The starting design is a 122-residue nanobody that sits with all three CDR loops against its target, thioredoxin. CDR1 reaches a target strand and the end of the chain, CDR2 lies beside a loop, and CDR3 runs along a helical face. Every structure and outcome here is a computed prediction, and none comes from an assay.

Target sequence: MSDKIIHLTDDSFDTDVLKADGAILVDFWAEWCGPCKMIAPILDEIADEYQGKLTVAKLNIDQNPGTAPKYGIRGIPTLLLFKTVKWRQPKWVHCLKVS

Starting binder: ELQLVESGGGLVQAGGSLTVSCAASGFNYVVLDMGWSRQAPGKERELVAGIELAGIIKYADTVKGRFTISRDNAKNTLYLQMNSLKPEDTAMYYCARKVISLSLPVSRKTYWGQGTQVTVSG

Co-folded model of the target and the binder:
């Protein structure tokens, strides 16, 4: 298990993703989701390989049901890339759907 | 599955310019890295330019300042603008994407296009 993955909550999402510097890849998952579990080791590898270039984060949608609907997520696994424009104070974050 | 199709190759005079394109189609994957490699006859394939997931761009030393990699996410297309071309740039140019394939079993895969020939004369 990689210690580099951020485990998000609905309450921490704003601080840890939207206001964070750099690129954040967020995995929306649940325990009942077989394909989500298959992605987990790949995300651990990515978190290690891209340390300092990309942050990998996970949000469990059963424990944190408030965030996925805001981004129109209708199924899992879903991976979203959030990227802040560093040369300006961010008032909004680019959200690129990667699927 | 992911398909990559290069276009834009051709014959150009030394000192000239050319843009090659790589259109991607397909679904059920997450792109990690994308880039261009080239292979001249009798030589090994070499990385020319790449874009990592975080947006970090890298170039081979032999093309820095002359080539520019870019992407158009709406068209799902990767570009390589090649300026100040030299005969040594003559090669088959391939685009590639490293992905997480979401098809079962989930895996990391590298997809390659079929290539587009660039020939620099003079």
């Amino acid at each position: 298990m990689s210690d580099k993955i951020i485990h998000l909550t609905d309450d921490s999402f704003d601080t840890d993703v939207l206001k964070a510097d750099g690129a954040i890849l967020v995995d929306f998952w649940a325990e009942w989701c077989g394909p989500c579990k298959m992605i987990a080791p790949i995300l651990d590898e990515i978190a290690d390989e891209y340390q300092g270039k990309l942050t990998v984060a996970k949000l469990n949608i059963d424990q944190n049901p408030g965030t996925a609907p805001k981004y129109g997520i209708r199924g899992i696994p879903t991976l979203l890339l959030f990227k802040t424009v560093k040369w300006r104070q961010p008032k909004w974050v680019h959200c690129l759907k990667v699927s | 599955e992911l398909q990559l199709v290069e276009s834009g190759g051709g014959l150009v005079q030394a000192g000239g310019s050319l843009t090659v394109s790589c259109a991607a189609s397909g679904f059920n994957y997450v792109v990690l890295d994308m880039g261009w490699s080239r292979q001249a006859p009798g030589k090994e394939r070499e990385l020319v330019a790449g874009i990592e997931l975080a947006g970090i761009i890298k170039y081979a030393d032999t093309v820095k300042g002359r080539f520019t990699i870019s992407r158009d996410n709406a068209k799902n297309t990767l570009y390589l603008q090649m300026n100040s071309l030299k005969p040594e740039d003559t090669a088959m140019y391939y685009c590639a994407r490293k992905v997480i394939s979401l098809s079962l079993p989930v895996s990391r895969k590298t997809y390659w296009g079929q290539g587009t020939q660039v020939t620099v004369s003079g």

Residues are numbered sequentially along each chain, not by an antibody scheme. All mutations are in the binder, and each design is made from the running best.

In the starting design, Val30 touches target Leu79, Val98 and Ser99, and Leu53 touches target Leu54. Rank Val30 to Leu plus Leu53 to Val against the start: which is predicted to bind more strongly? The variant appears stronger and becomes the running best. The pose shifts, bringing Leu30 onto target Leu25 and Leu81, and Val53 onto target Tyr50, Leu54 and Leu81. The pair may fit this hydrophobic patch better, though neither mutation can take sole credit.

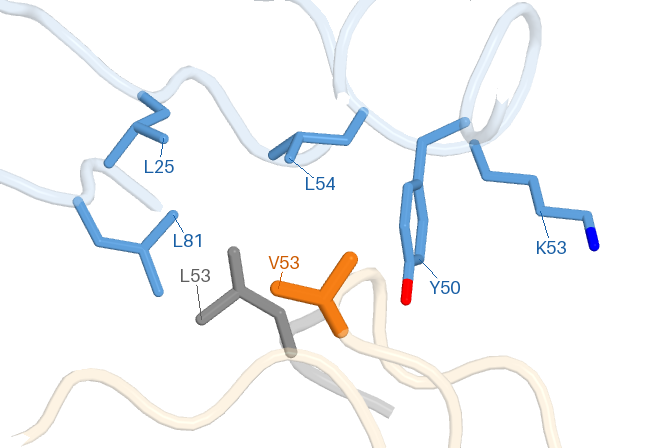
Leu53 to Val near target Tyr50, Leu54 and Leu81, with the old side chain gray, the new one orange and target residues blue. Dashes in these pictures mark polar contacts in a single prediction; the text follows the consensus of the predictions, so the two can differ.

Val53 now rests on that patch, while Ala54 grazes target Ala23 and Lys53. If Val53 to Tyr and Ala54 to Asp were the only differences, would binding remain the same? No, it is predicted to fall sharply. No reliable pose emerges, so there are no contacts to read, but tyrosine may be too large for the space valine fills.

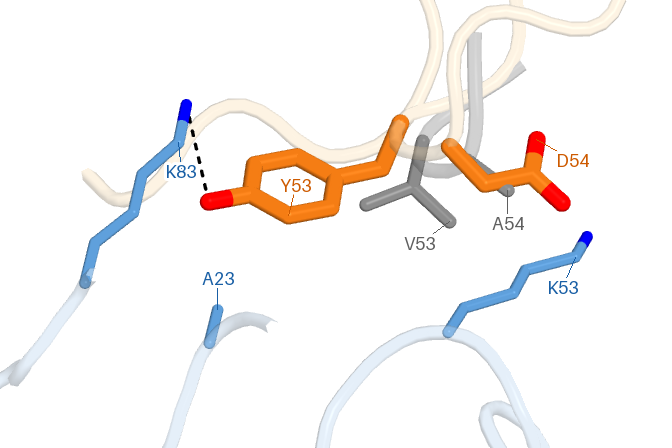
Val53 to Tyr and Ala54 to Asp near target Ala23, Lys53 and Lys83, with the old binder laid onto the new pose.

Ala54 only skims target Ala23 and Lys53, and Ile56 has no lasting contact. Quick check on Ala54 to Asp with Ile56 to Glu: gain, loss or wash? A predicted gain, and both are carried forward. Each new carboxylate forms a salt bridge with target Lys53, so charge complementarity is the likely reason. The result also points to tyrosine as the trouble in the previous design.

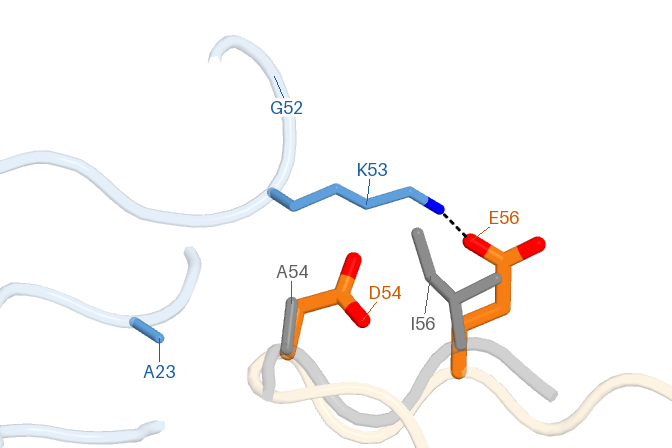
Ala54 to Asp and Ile56 to Glu near target Ala23, Gly52 and Lys53.

Asp54 pairs with target Lys53, and Val106 leans on target Ile39 and Ile42. Does binding survive Asp54 to Ser and Val106 to Thr intact? No, it is predicted to weaken. Ser54 still touches the lysine without a salt bridge, and Thr106 keeps both isoleucines. The cost could come from the lost charge, from a hydroxyl set against nonpolar side chains, or from both.

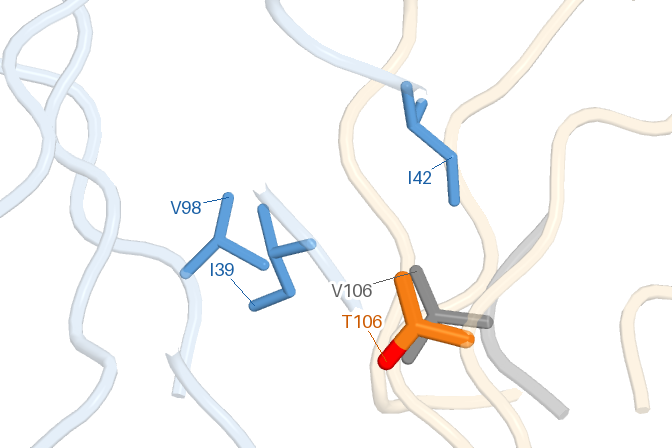
Val106 to Thr near target Ile39, Ile42 and Val98.

Lys58 sits near the like charge of target Lys53, and Leu102 lies against target Leu96, Lys97 and Val98. How would you describe the impact of Lys58 to Asp and Leu102 to Asp? Negative, by the prediction. Asp58 finds no stable partner, and Asp102 keeps only target Leu96. Putting a charge into a hydrophobic contact probably outweighs any relief from repulsion.

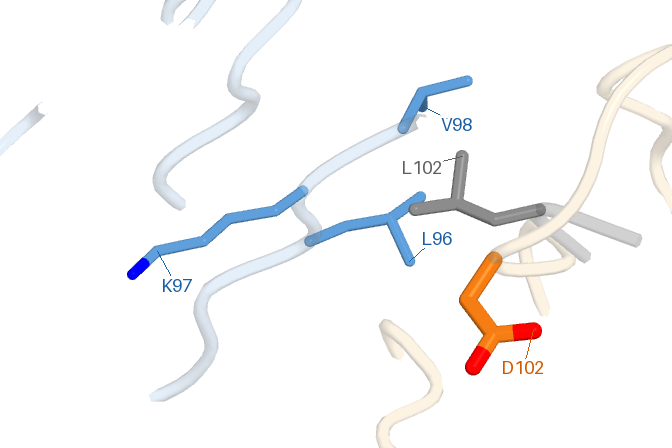
Leu102 to Asp near target Leu96, Lys97 and Val98.

The running best still has Asp54 bridged to target Lys53 and Leu102 on the target's tail. Is Asp54 to Thr with Leu102 to Arg a gain or a loss, in your view? A large predicted loss. The binder shifts, Thr54 only brushes target Lys53 and Lys83, and Arg102 holds nothing steadily. Giving up a salt bridge and a nonpolar anchor together plausibly unsettles the pose.

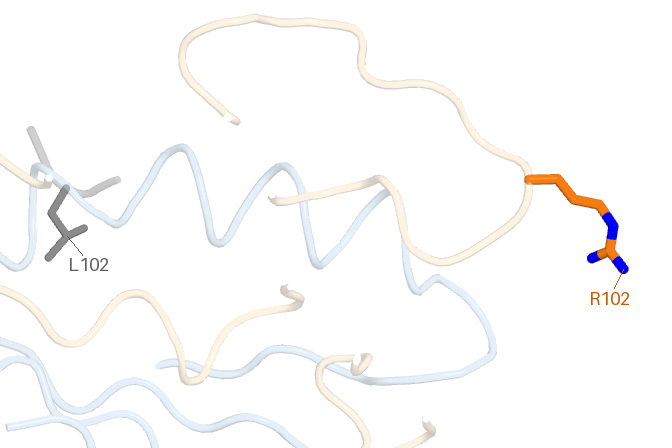
Leu102 to Arg, with the old binder laid onto the new pose and no target residue close enough to draw.

In CDR1, Leu30 contacts target Leu25, Leu81 and Leu96, and Leu32 contacts target Tyr50. Which should bind more strongly, the running best or a design with Leu30 to Ile and Leu32 to Val? The running best, by a wide computed margin. Ile30 retains only target Leu81. Val32 still meets target Tyr50, but binder Asp33 and Val53 stop packing against that ring. Side chains that branch next to the backbone may fill this region less well than the two leucines.

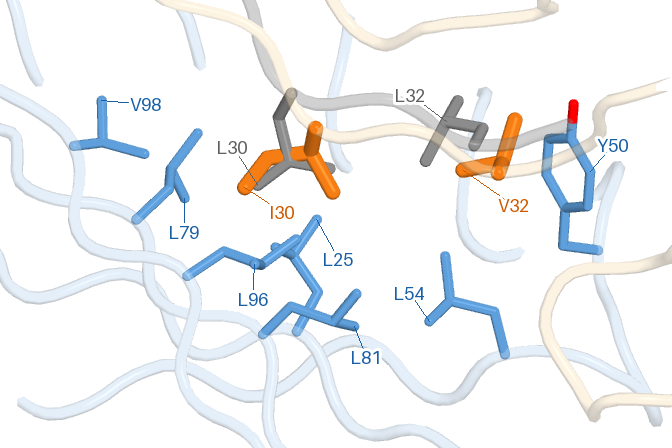
Leu30 to Ile and Leu32 to Val near target Leu25, Tyr50, Leu81 and Leu96.

Arg108 lies across target Ile42 and Ile46 and forms salt bridges with target Glu45 and Glu49. If Arg108 to Asn were the only difference, would binding remain the same? Yes, predicted binding is about the same, and arginine stays. Asn108 touches target Ile46 and hydrogen-bonds to Glu49, while binder Lys98 picks up a salt bridge to that glutamate, which may compensate.

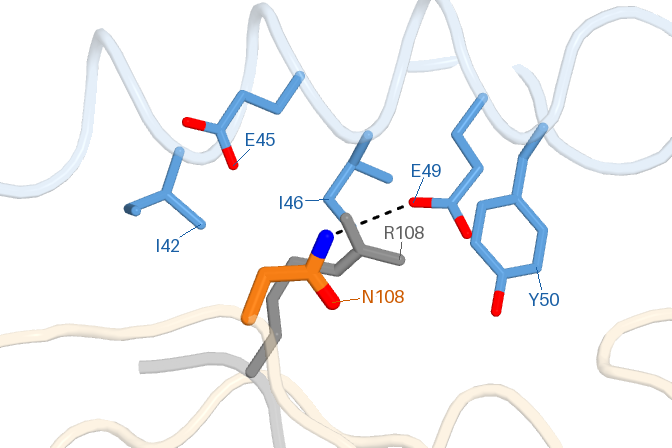
Arg108 to Asn near target Ile42, Glu45, Ile46 and Glu49.

Val106 sits on target Ile39 and Ile42. Is Val106 to Pro a gain, a loss or a wash? A computed gain, so proline joins the running best. Pro106 rests against target Met38 and Ile39. Elsewhere, Val53 regains target Leu81, and Leu30 trades target Leu81 and Leu96 for Cys95. The ring keeps the contact nonpolar and may hold CDR3 in a shape that suits the helix.

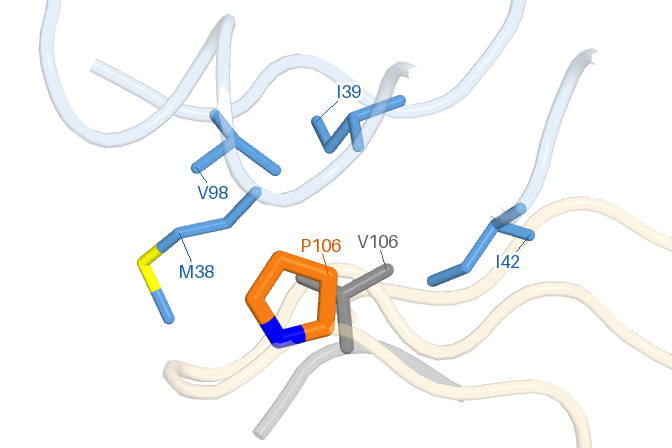
Val106 to Pro near target Met38, Ile39 and Ile42.

Val53 nestles among target Tyr50, Lys53, Leu54 and Leu81, and Leu102 now touches target Leu79 and Leu96. Does binding come through Val53 to Met and Leu102 to Tyr intact? No, it is predicted to weaken greatly. Met53 meets target Leu25 and Leu54, and Tyr102 meets target Ile39 and Leu79, but binder Leu32 and Asp33 lose their packing against target Tyr50. The larger side chains may push their neighbors out of place.

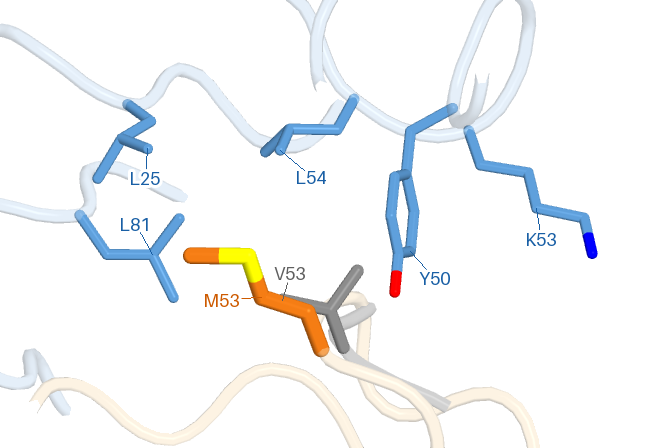
Val53 to Met near target Leu25, Tyr50, Leu54 and Leu81.

Leu30 touches target Leu25, Leu79 and Cys95, and Asp54 now simply rests against target Lys53. What is the impact of Leu30 to Val with Asp54 to Glu? Negligible in the prediction, so neither is kept. Val30 contacts target Leu79 and Val98, and Glu54 stays on the lysine, although Glu56 loses its salt bridge. Both mutations preserve the side chain's chemical character, which may be why they are tolerated.

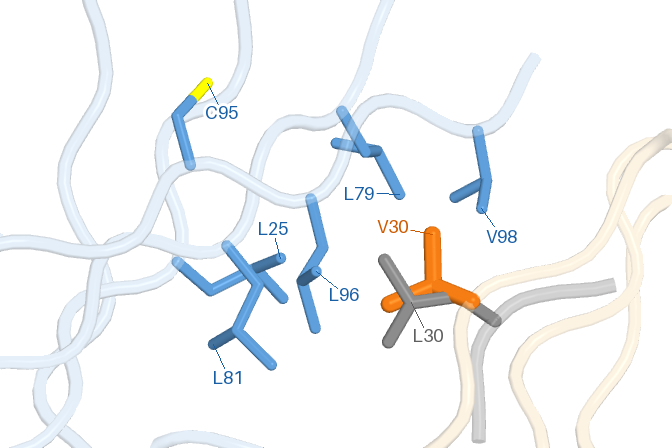
Leu30 to Val near target Leu25, Leu79, Cys95 and Val98.

Tyr29 has no persistent contact, while Ile100 spans target Ile46 and Leu79. Would you call Tyr29 to Trp with Ile100 to Val a gain or a loss? Seemingly a loss, as modelled. Trp29 just grazes target Val98, and Val100 touches target Ile42 in place of the former partners. Valine may be too short to reach both helix and strand.

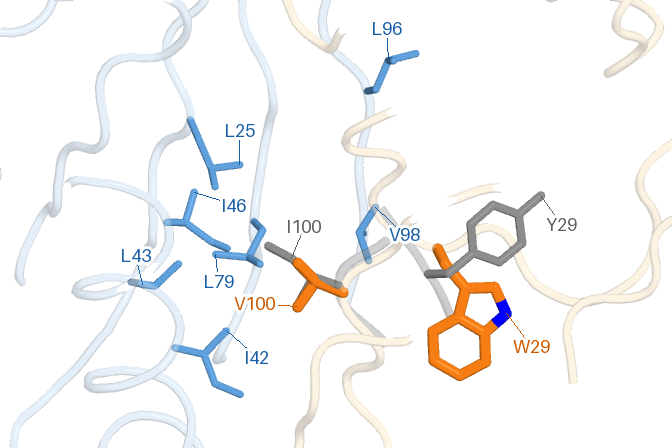
Ile100 to Val and Tyr29 to Trp near target Ile42, Ile46, Leu79 and Val98.

Now rank Tyr29 to Trp alone against the running best, where the tyrosine has no firm partner: which binds more strongly? Neither; their predicted binding looks equivalent, and tyrosine stays. Trp29 again makes only glancing contact with target Val98. This suggests that Ile100 to Val accounts for the previous loss.

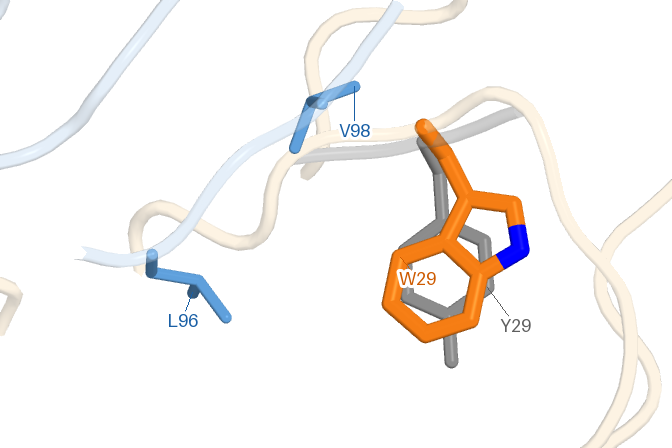
Tyr29 to Trp near target Leu96 and Val98.

Leu104 lightly brushes target Pro35. With Leu104 to Ile as the only difference, would binding remain the same? Yes, it is expected to stay about level, and the running best stands. Ile104 skims target Pro35 and Met38, probably too near the rim of the interface for its shape to matter.

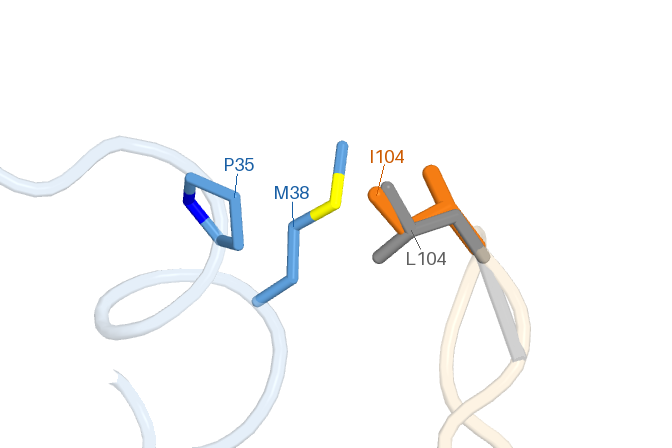
Leu104 to Ile near target Pro35 and Met38.

Val53 contacts target Tyr50, Lys53, Leu54 and Leu81, and Asp54 shares that lysine. Quick check on Val53 to Asp with Asp54 to Ile: gain, loss or wash? A heavy predicted loss. Asp53 exchanges the packing for a hydrogen bond to target Lys83 that involves the backbone. Ile54 touches target Ala23 and Lys53, and Glu56 loses its salt bridge. Reversing the nonpolar and acidic positions likely mismatches them with the surfaces opposite.

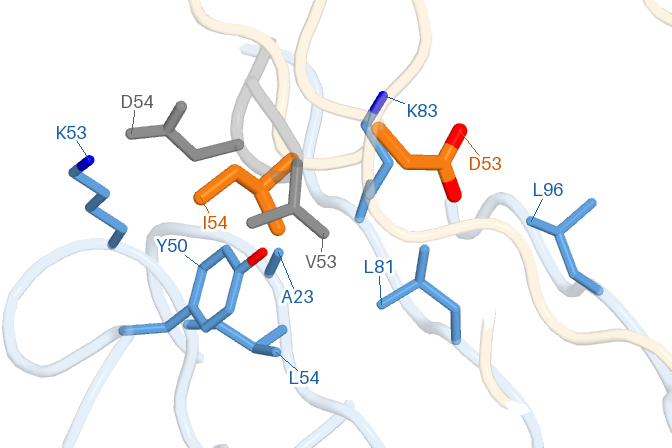
Val53 to Asp and Asp54 to Ile near target Ala23, Tyr50, Lys53 and Lys83.

Leu32 lies against target Ile46 and Tyr50, and Leu102 against target Leu79 and Leu96. Does binding survive Leu32 to Phe and Leu102 to Trp intact? No, modelled binding weakens severely. The binder cannot be placed with confidence, so contacts offer no explanation. One or both aromatic side chains may be too bulky for sites that hold leucine.

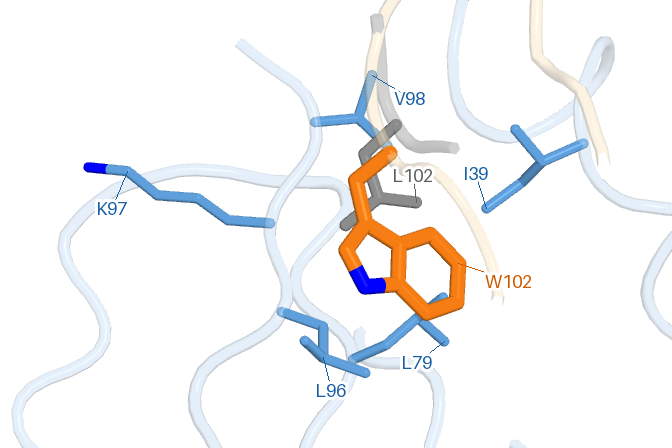
Leu102 to Trp near target Ile39, Leu79 and Leu96.

Asn28 grazes target Leu96 and Lys97, and Glu56 forms a salt bridge with target Lys53. How would you describe the impact of Asn28 to Val and Glu56 to Tyr? Strongly negative, as computed. Neither new residue holds a contact, and Val53 and Ile100 let go of target Lys53 and Leu79, respectively. Removing an acid near the lysine may contribute, but the same bridge vanishes harmlessly in the Val30 and Glu54 design, so it cannot readily explain so large a drop.

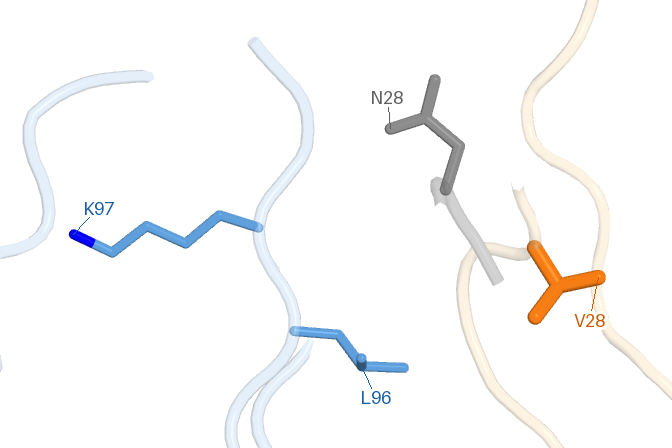
Asn28 to Val near target Leu96 and Lys97.

Glu52 and Asp54 both touch target Lys53, and Glu52 also forms a salt bridge with it. In your view, is Glu52 to Ile with Asp54 to Glu a gain or a loss? Seemingly neither; the prediction is a wash, and the running best is unchanged. Ile52 scarcely reaches target Tyr50 and Lys53, and Glu54 only brushes target Lys83. Glu56 remains to pair with Lys53, which may be enough.

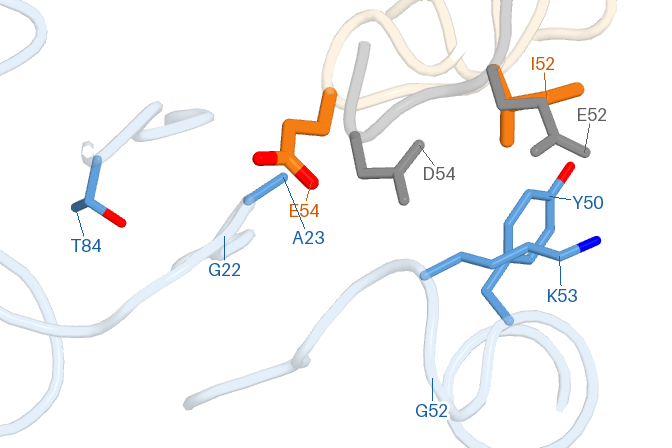
Asp54 to Glu and Glu52 to Ile near target Ala23, Tyr50 and Lys53.

Tyr29 makes no steady contact, and Leu32 rests on target Ile46 and Tyr50. Rank Tyr29 to Trp plus Leu32 to Tyr against the running best: which binds more strongly? The running best is predicted to be far stronger. The variant has no dependable pose. Since Trp29 alone makes little difference, Tyr32 is the likely cause, perhaps because its ring crowds the target helix.

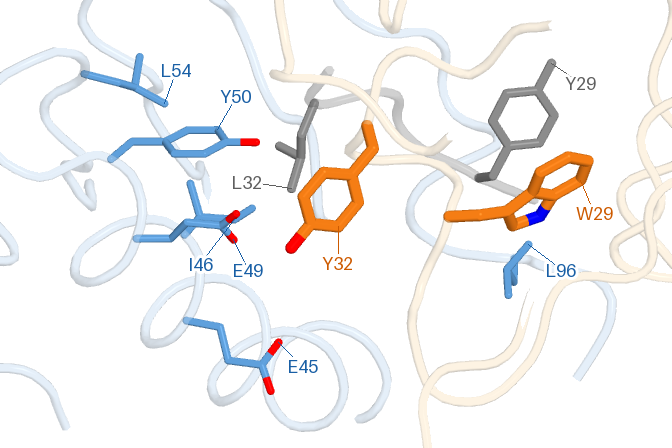
Leu32 to Tyr and Tyr29 to Trp near target Ile46, Glu49 and Tyr50.

The best design overall carries Val30 to Leu, Leu53 to Val, Ala54 to Asp, Ile56 to Glu and Val106 to Pro. It is predicted to bind far better than the start, with moderate confidence in the modelled interface.

Final binder: ELQLVESGGGLVQAGGSLTVSCAASGFNYLVLDMGWSRQAPGKERELVAGIEVDGEIKYADTVKGRFTISRDNAKNTLYLQMNSLKPEDTAMYYCARKVISLSLPPSRKTYWGQGTQVTVSG

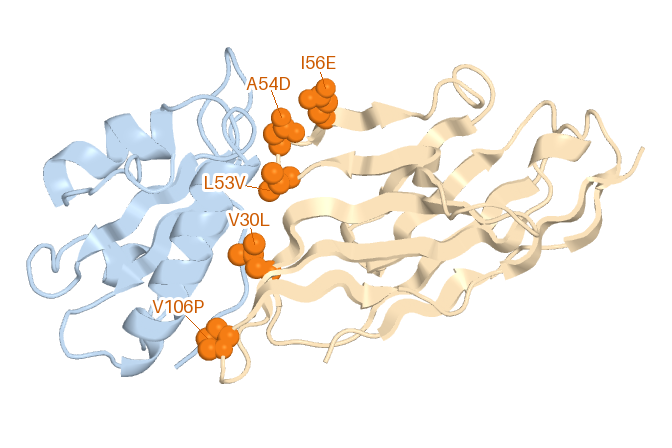
The whole final complex, with the target pale blue, the binder pale orange and the side chains that differ from the start as orange spheres.

Against this target, the predictions favor a core of modestly sized aliphatic side chains. Binder Leu32 and Val53 gather around target Tyr50, to which Asp33 adds a hydrogen bond. Ile100 spans target Ile46 and Leu79, Leu102 covers target Leu79 and Leu96, and proline at 106 suits target Met38 and Ile39. Leu30 lies on the target's strands, though valine also serves there alongside Glu54.

Beside this core, the predictions favor acidic side chains among binder positions 52, 54 and 56, facing target Lys53, although no single salt bridge appears essential. Positions 29, 104 and 108 tolerate the replacements tried. The changes to avoid, judged mostly from paired mutations, are aromatic rings at 32, 53 or 102, charges at 53 or 102, methionine at 53, shorter side chains at 32 or 100, and loss of the acid at 54 or 56.